# Mutations in a minibinder against an archaeal CASTOR ACT domain protein

The target was a CASTOR ACT domain-containing protein from Archaeoglobales, possibly a single domain of it.

Target sequence: MIEFVGEEIEIHPERFAVVKLRSLPDVNYVAVVRNKYYEVVMPEKELVKLEKFVECETGYRLITLDINVPLDVVGYISKVSSALANAKVPILILSLYTDRILVKEEFLDKALSVLKELGFKVRR

Starting minibinder, 90 residues: MSKLEEAKNLVLAARNNFERKEIDGGKENLKKALPLLEELKDTGEPKDFVKEVIKLVKKQLANADEDPEYVAAQLAGIDERFDEVIAELQ

Co-folded model of the target and the binder:
Amino acid sequence: MIEFVGEEIEIHPERFAVVKLRSLPDVNYVAVVRNKYYEVVMPEKELVKLEKFVECETGYRLITLDINVPLDVVGYISKVSSALANAKVPILILSLYTDRILVKEEFLDKALSVLKELGFKVRR
Amino acid sequence: MSKLEEAKNLVLAARNNFERKEIDGGKENLKKALPLLEELKDTGEPKDFVKEVIKLVKKQLANADEDPEYVAAQLAGIDERFDEVIAELQ
Repeated sequence: MIEFVGEEIEIHPERFAVVKLRSLPDVNYVAVVRNKYYEVVMPEKELVKLEKFVECETGYRLITLDINVPLDVVGYISKVSSALANAKVPILILSLYTDRILVKEEFLDKALSVLKELGFKVRR
Repeated sequence: MSKLEEAKNLVLAARNNFERKEIDGGKENLKKALPLLEELKDTGEPKDFVKEVIKLVKKQLANADEDPEYVAAQLAGIDERFDEVIAELQ
């Protein structure tokens, strides 16, 4: 099935951590979700700046899906996430204007195989 | 293998120990890294990075028994930091 022919993905070279924090530190993060805690995605290299954390999970890789569609297009992320779920690849989705997913390092190769089967090409 | 690469391998081994909750192994590897880093500080480049790593290692040795999860997080990106510096020297 080729539904994203001509669409690219970018594989970020660095590793990322997902961190639960009581306050938002001055770090180079890529995502923040604020609720009772700050749930922050940051490069692992930024972790040295933290004095403390509630929770920290490391070993993630970040993939940007370079899809040129409006925010209100129905169903495209569902197709991506379903394909990855069928391959048993756990992901975290970070989607607003830029669609990004996090996958554990051990699942990166399988995730890339799934995305390539969907028609994505890897951008360097 | 350069002294900087040897120090990297010891600190990376310590990172892996703390990730696996092997606290004594992690402490041993950090203790082995310190004399190499101190020699590098006194004799070579990259001096600022080596000073930073010495400070980090000493801090994590002090935290290793009380908060090994924090230690693991603090060391999580260390190999990437070493690799950036080593690449600059080449």

The target's site comprised a helix bearing Glu44, Lys45, Leu47 and Val48, the following loop from Leu50 to Phe53, and nearby Arg15, Cys56 and Thr58. The binder faced it mainly with helix 4. All structures and binding effects described here were computed, not measured.

## Leu10His/Arg81Leu

Predicted binding was stronger, and this mutant became the running best. In helix 4, Leu81 kept the arginine's contact with target Lys45 and added Val48, plausibly gaining nonpolar packing while removing a positive charge beside the lysine. Binder Lys59 also formed a salt bridge with target Glu51. Position 10, in helix 1, had no steady contact either way, but its contribution was not isolated.

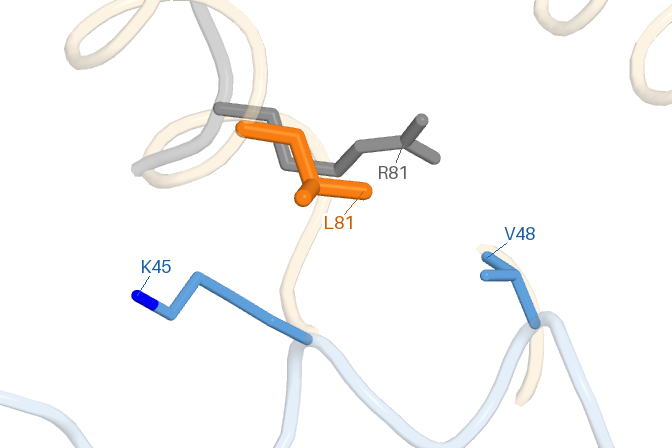
Arg81Leu beside target Lys45 and Val48, with the old side chain gray, the new one orange and target residues blue. Here and below, any dashes link polar atoms that lie close in one sampled model; the discussion ignores those that don't recur across predictions.

## Lys59Arg/Glu80Lys/Leu81Ala

The mutant scored far below the running best and could not be placed reliably on the target. Lys59, in helix 3, had paired with target Glu51, and Glu80 with target Arg15. Lys80 may have been repelled by that arginine, while Ala81 offered less surface to target Val48.

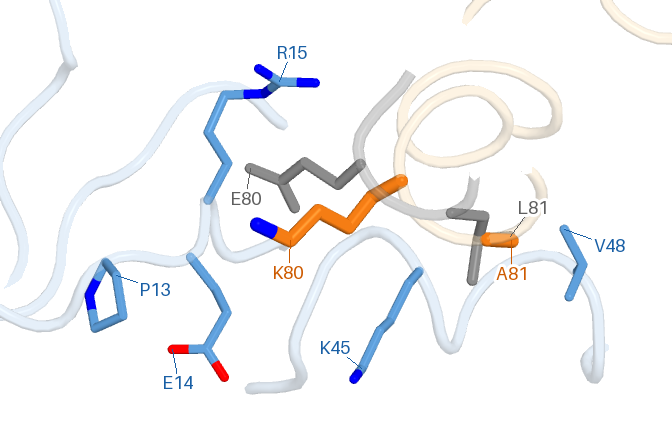
Glu80Lys/Leu81Ala near target Arg15, Lys45 and Val48.

## Glu80Ala

Predicted affinity rose, and the mutation was kept. Glu80 had made a salt bridge and a backbone hydrogen bond with target Arg15. Alanine instead lay against target Glu44 and Lys45, while binder Asp83 paired with target Arg15 and binder Arg15 with target Glu44. A small residue apparently fitted better, with the lost salt bridge compensated elsewhere.

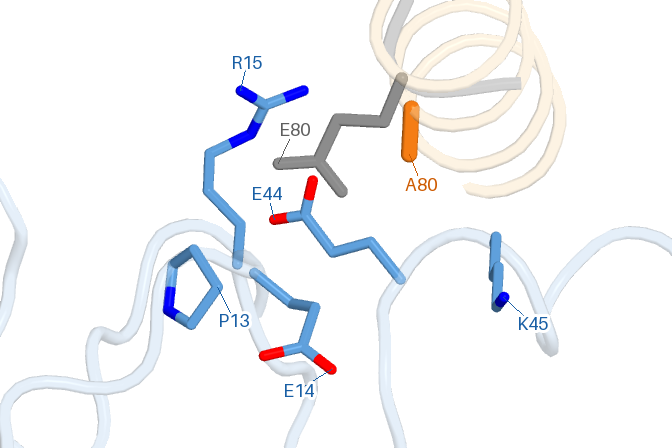
Glu80Ala near target Arg15, Glu44 and Lys45.

## Leu56Phe

This mutation in helix 3 brought a large predicted loss. Both side chains touched target Val48, so the contacts did not explain the result. The rigid ring may have fitted the space poorly.

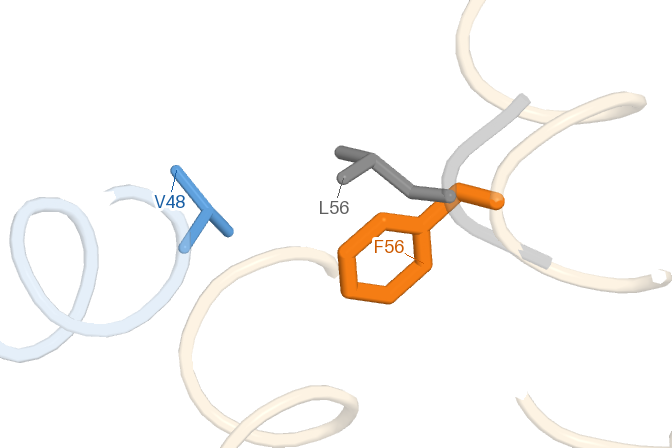
Leu56Phe beside target Val48.

## Ala76Ile/Leu81Val

Predicted binding was weaker. Ile76 added target Glu44 and Leu47 to alanine's contact with Thr58, but the shorter Val81 no longer reached target Val48. Binder Arg15 also lost its salt bridge to target Glu44. The added contacts seemingly did not offset these losses.

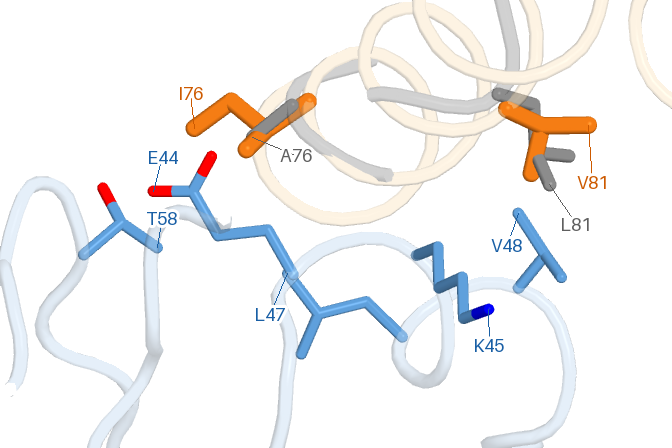
Ala76Ile/Leu81Val near target Glu44, Lys45, Leu47, Val48 and Thr58.

## Arg15Phe/Tyr70Leu

Predicted affinity fell sharply, with no dependable binding mode. Binder Tyr70 had lain along target Glu51, Lys52 and Phe53 and hydrogen-bonded to the Leu50 backbone. Leucine lacked its broad ring, and Phe15, in helix 1, could not pair with target Glu44. Either change could have been responsible.

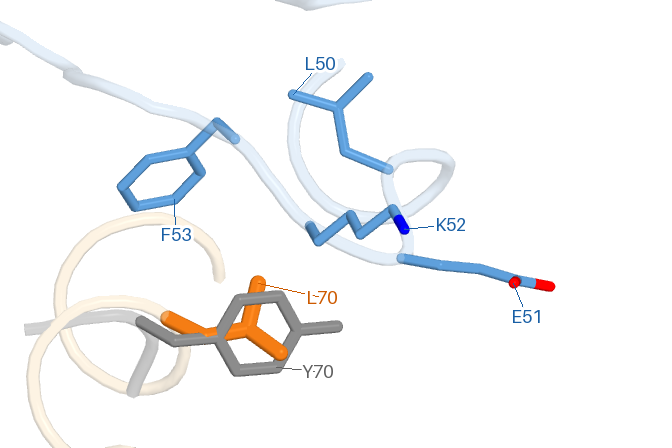
Tyr70Leu beside the target loop from Leu50 to Phe53.

## Gln74Glu/Glu84Trp

The pair scored far below the running best, and its placement was uncertain. Gln74 had touched target Val48 and hydrogen-bonded to the backbone of Leu47 and Leu50. Glutamate probably put an unpaired charge there, while Trp84 removed the acid that had paired with target Lys45.

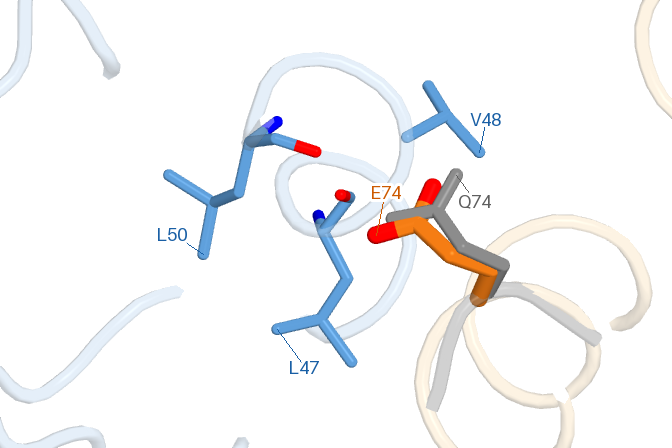
Gln74Glu, overlaid on the earlier design's pose, near target Leu47, Val48 and Leu50.

## Ala73Asp

This mutant was expected to be a much weaker binder and had no reliable modelled position. Ala73 had rested against target Phe53. Burying a carboxylate beside that ring was probably costly.

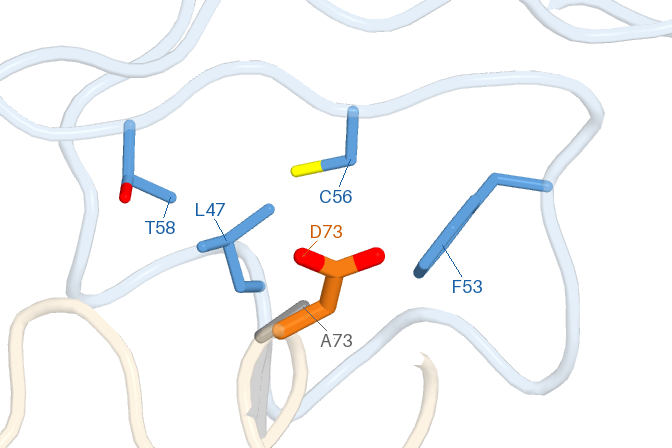
Ala73Asp, overlaid on the earlier design's pose, near target Leu47, Phe53, Cys56 and Thr58.

## Ile78Tyr

The result was a large predicted loss. Ile78 had only grazed target Val48. Tyrosine made fuller contact, but binder Leu56 lost its own, suggesting that the ring displaced useful packing.

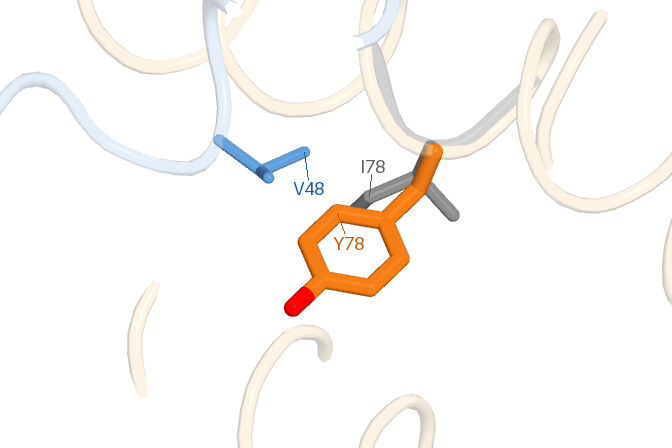
Ile78Tyr beside target Val48.

## Tyr70Phe/Gln74Met/Gly77Glu

Predicted binding was far weaker, and no trustworthy complex emerged. Phe70 and Met74 lacked the groups that had hydrogen-bonded to the target backbone. Gly77 had lightly touched target Glu44, Lys45, Leu47 and Val48, so glutamate may have lacked room there, although it was not tested alone.

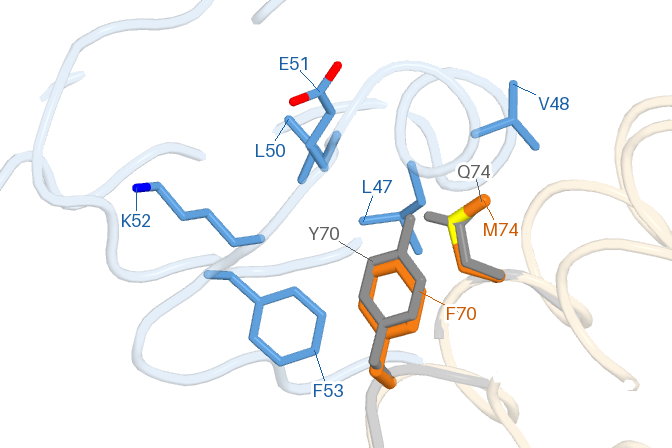
Tyr70Phe/Gln74Met, overlaid on the earlier design's pose, near target Leu47, Val48 and Leu50 to Phe53.

## Ala76Leu/Leu81Lys

Predicted affinity dropped steeply. Leu76 touched target Glu44 as well as Thr58, and binder Arg15 lost its salt bridge to that glutamate. Lys81 still reached target Lys45 and Val48, but its positive charge probably suited them less well than leucine had.

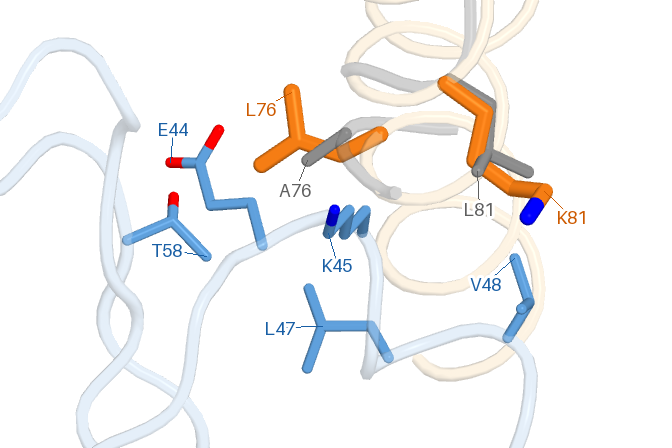
Ala76Leu/Leu81Lys near target Glu44, Lys45, Val48 and Thr58.

## Leu56His/Gln74Met/Ala80Glu

The mutant scored below the running best. His56 still touched target Val48, and Met74 met Leu47 and Val48 without glutamine's hydrogen bonds. Glu80 regained its bonds to target Arg15, while binder Leu81 lost contact with target Val48. This agreed with the earlier preference for Ala80, though the effects could not be separated.

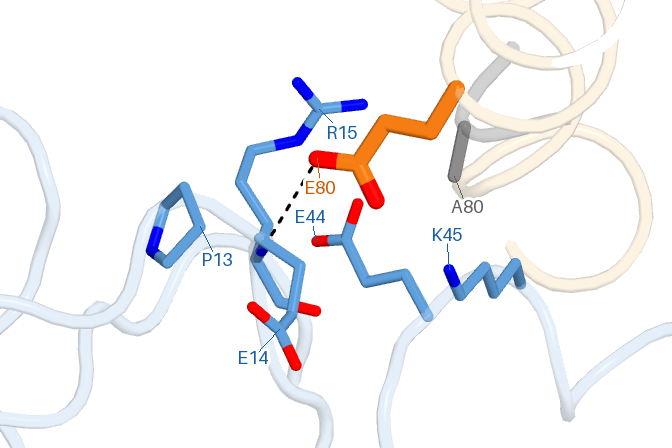
Ala80Glu near target Glu14, Arg15, Glu44 and Lys45.

## Ala80Met

Predicted binding was much weaker. Methionine kept the contacts with target Glu44 and Lys45 and added Glu14. Since the uncharged methionine, like glutamate, fared worse than alanine, the position appeared to favor small size.

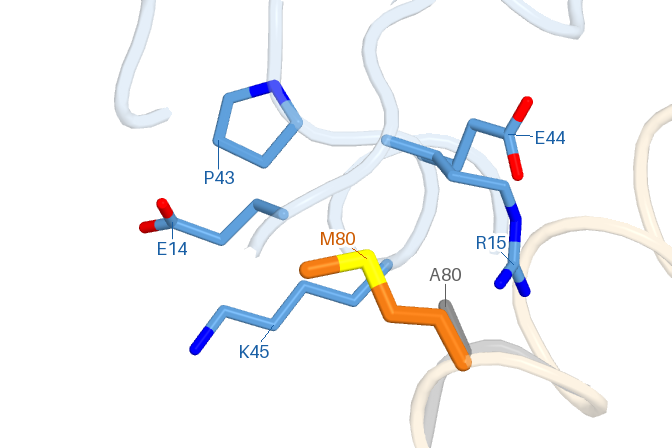
Ala80Met near target Glu14, Glu44 and Lys45.

## Ala73Met

Predicted affinity was essentially unchanged, and Ala73 was retained. Methionine reached beyond target Phe53 to Leu47, Leu50 and Cys56, while binder Arg15 lost its salt bridge to target Glu44. This nonpolar patch apparently tolerated a longer side chain far better than a charge.

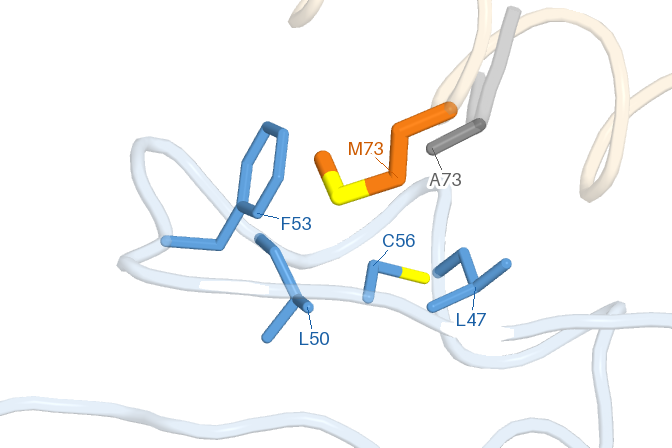
Ala73Met among target Leu47, Leu50, Phe53 and Cys56.

## Lys41Arg/Tyr70Phe/Gln74Val

The combination gave a predicted gain and became the running best. Phe70 lay along target Leu50 to Phe53, and Val74 touched target Val48. Both gave up hydrogen bonds to the target backbone, and binder Arg15 lost its pairing with target Glu44, so nonpolar packing may have compensated. Position 41, in helix 2, had no steady contact before or after. No mutation was isolated, but the result pointed to Gly77Glu or Gln74Met as the source of the earlier loss with Phe70.

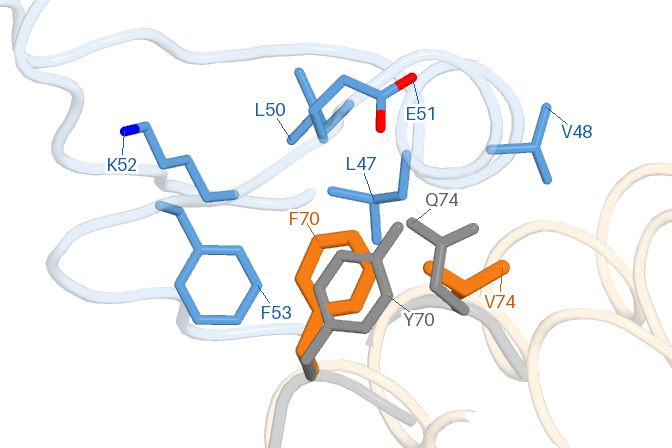
Tyr70Phe/Gln74Val near target Leu47, Val48 and Leu50 to Phe53.

## Asp79Asn

The mutant scored about level with the running best and was not adopted. Asparagine replaced a salt bridge to target Arg15 with a faint contact. Binder Asp83, which also paired with that arginine, may have sufficed.

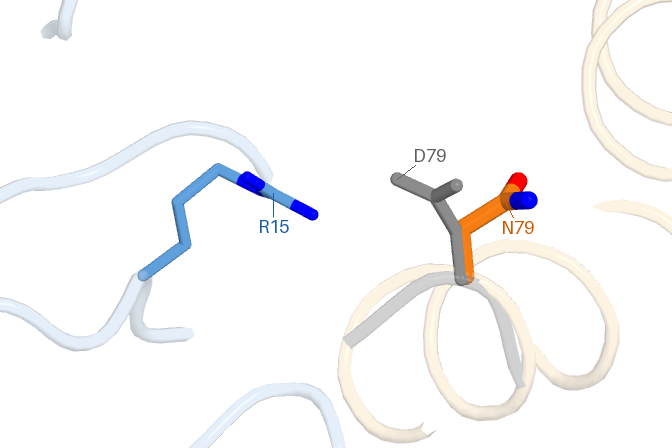
Asp79Asn beside target Arg15.

## The final design and what the target favors

The best design carried Leu10His/Lys41Arg/Tyr70Phe/Gln74Val/Glu80Ala/Arg81Leu. It was expected to be a far stronger binder than the start, and its interface was modelled with confidence.

Final sequence: MSKLEEAKNHVLAARNNFERKEIDGGKENLKKALPLLEELRDTGEPKDFVKEVIKLVKKQLANADEDPEFVAAVLAGIDALFDEVIAELQ

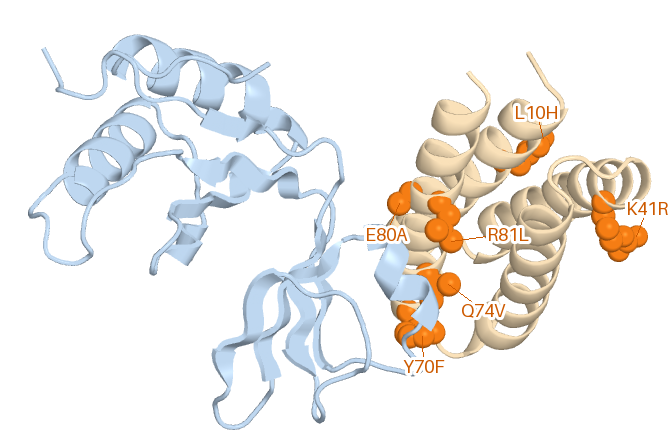
The final complex, with the target pale blue, the binder pale orange and side chains that differ from the start as orange spheres.

The predictions favored a largely nonpolar center. On the binder, this meant leucines at 56 and 81 and valine at 74 around target Val48, an aromatic ring at 70 along the target's Leu50 to Phe53 loop, and alanine or methionine at 73 against target Phe53. Alanine was preferred at 80, beside target Glu44 and Lys45. Hydrogen bonds from positions 70 and 74 proved dispensable.

Salt bridges surrounded this center, joining binder Lys59 to target Glu51, binder Glu84 to target Lys45, and binder Asp79 and Asp83 to target Arg15, although the charge at 79 was optional.

The clearest changes to avoid were aspartate at 73, phenylalanine at 56, tyrosine at 78 and long side chains at 80. Larger residues at 76, glutamate at 74 or 77, and shorter or positive residues at 81 also looked unfavorable, but were assessed only alongside other mutations.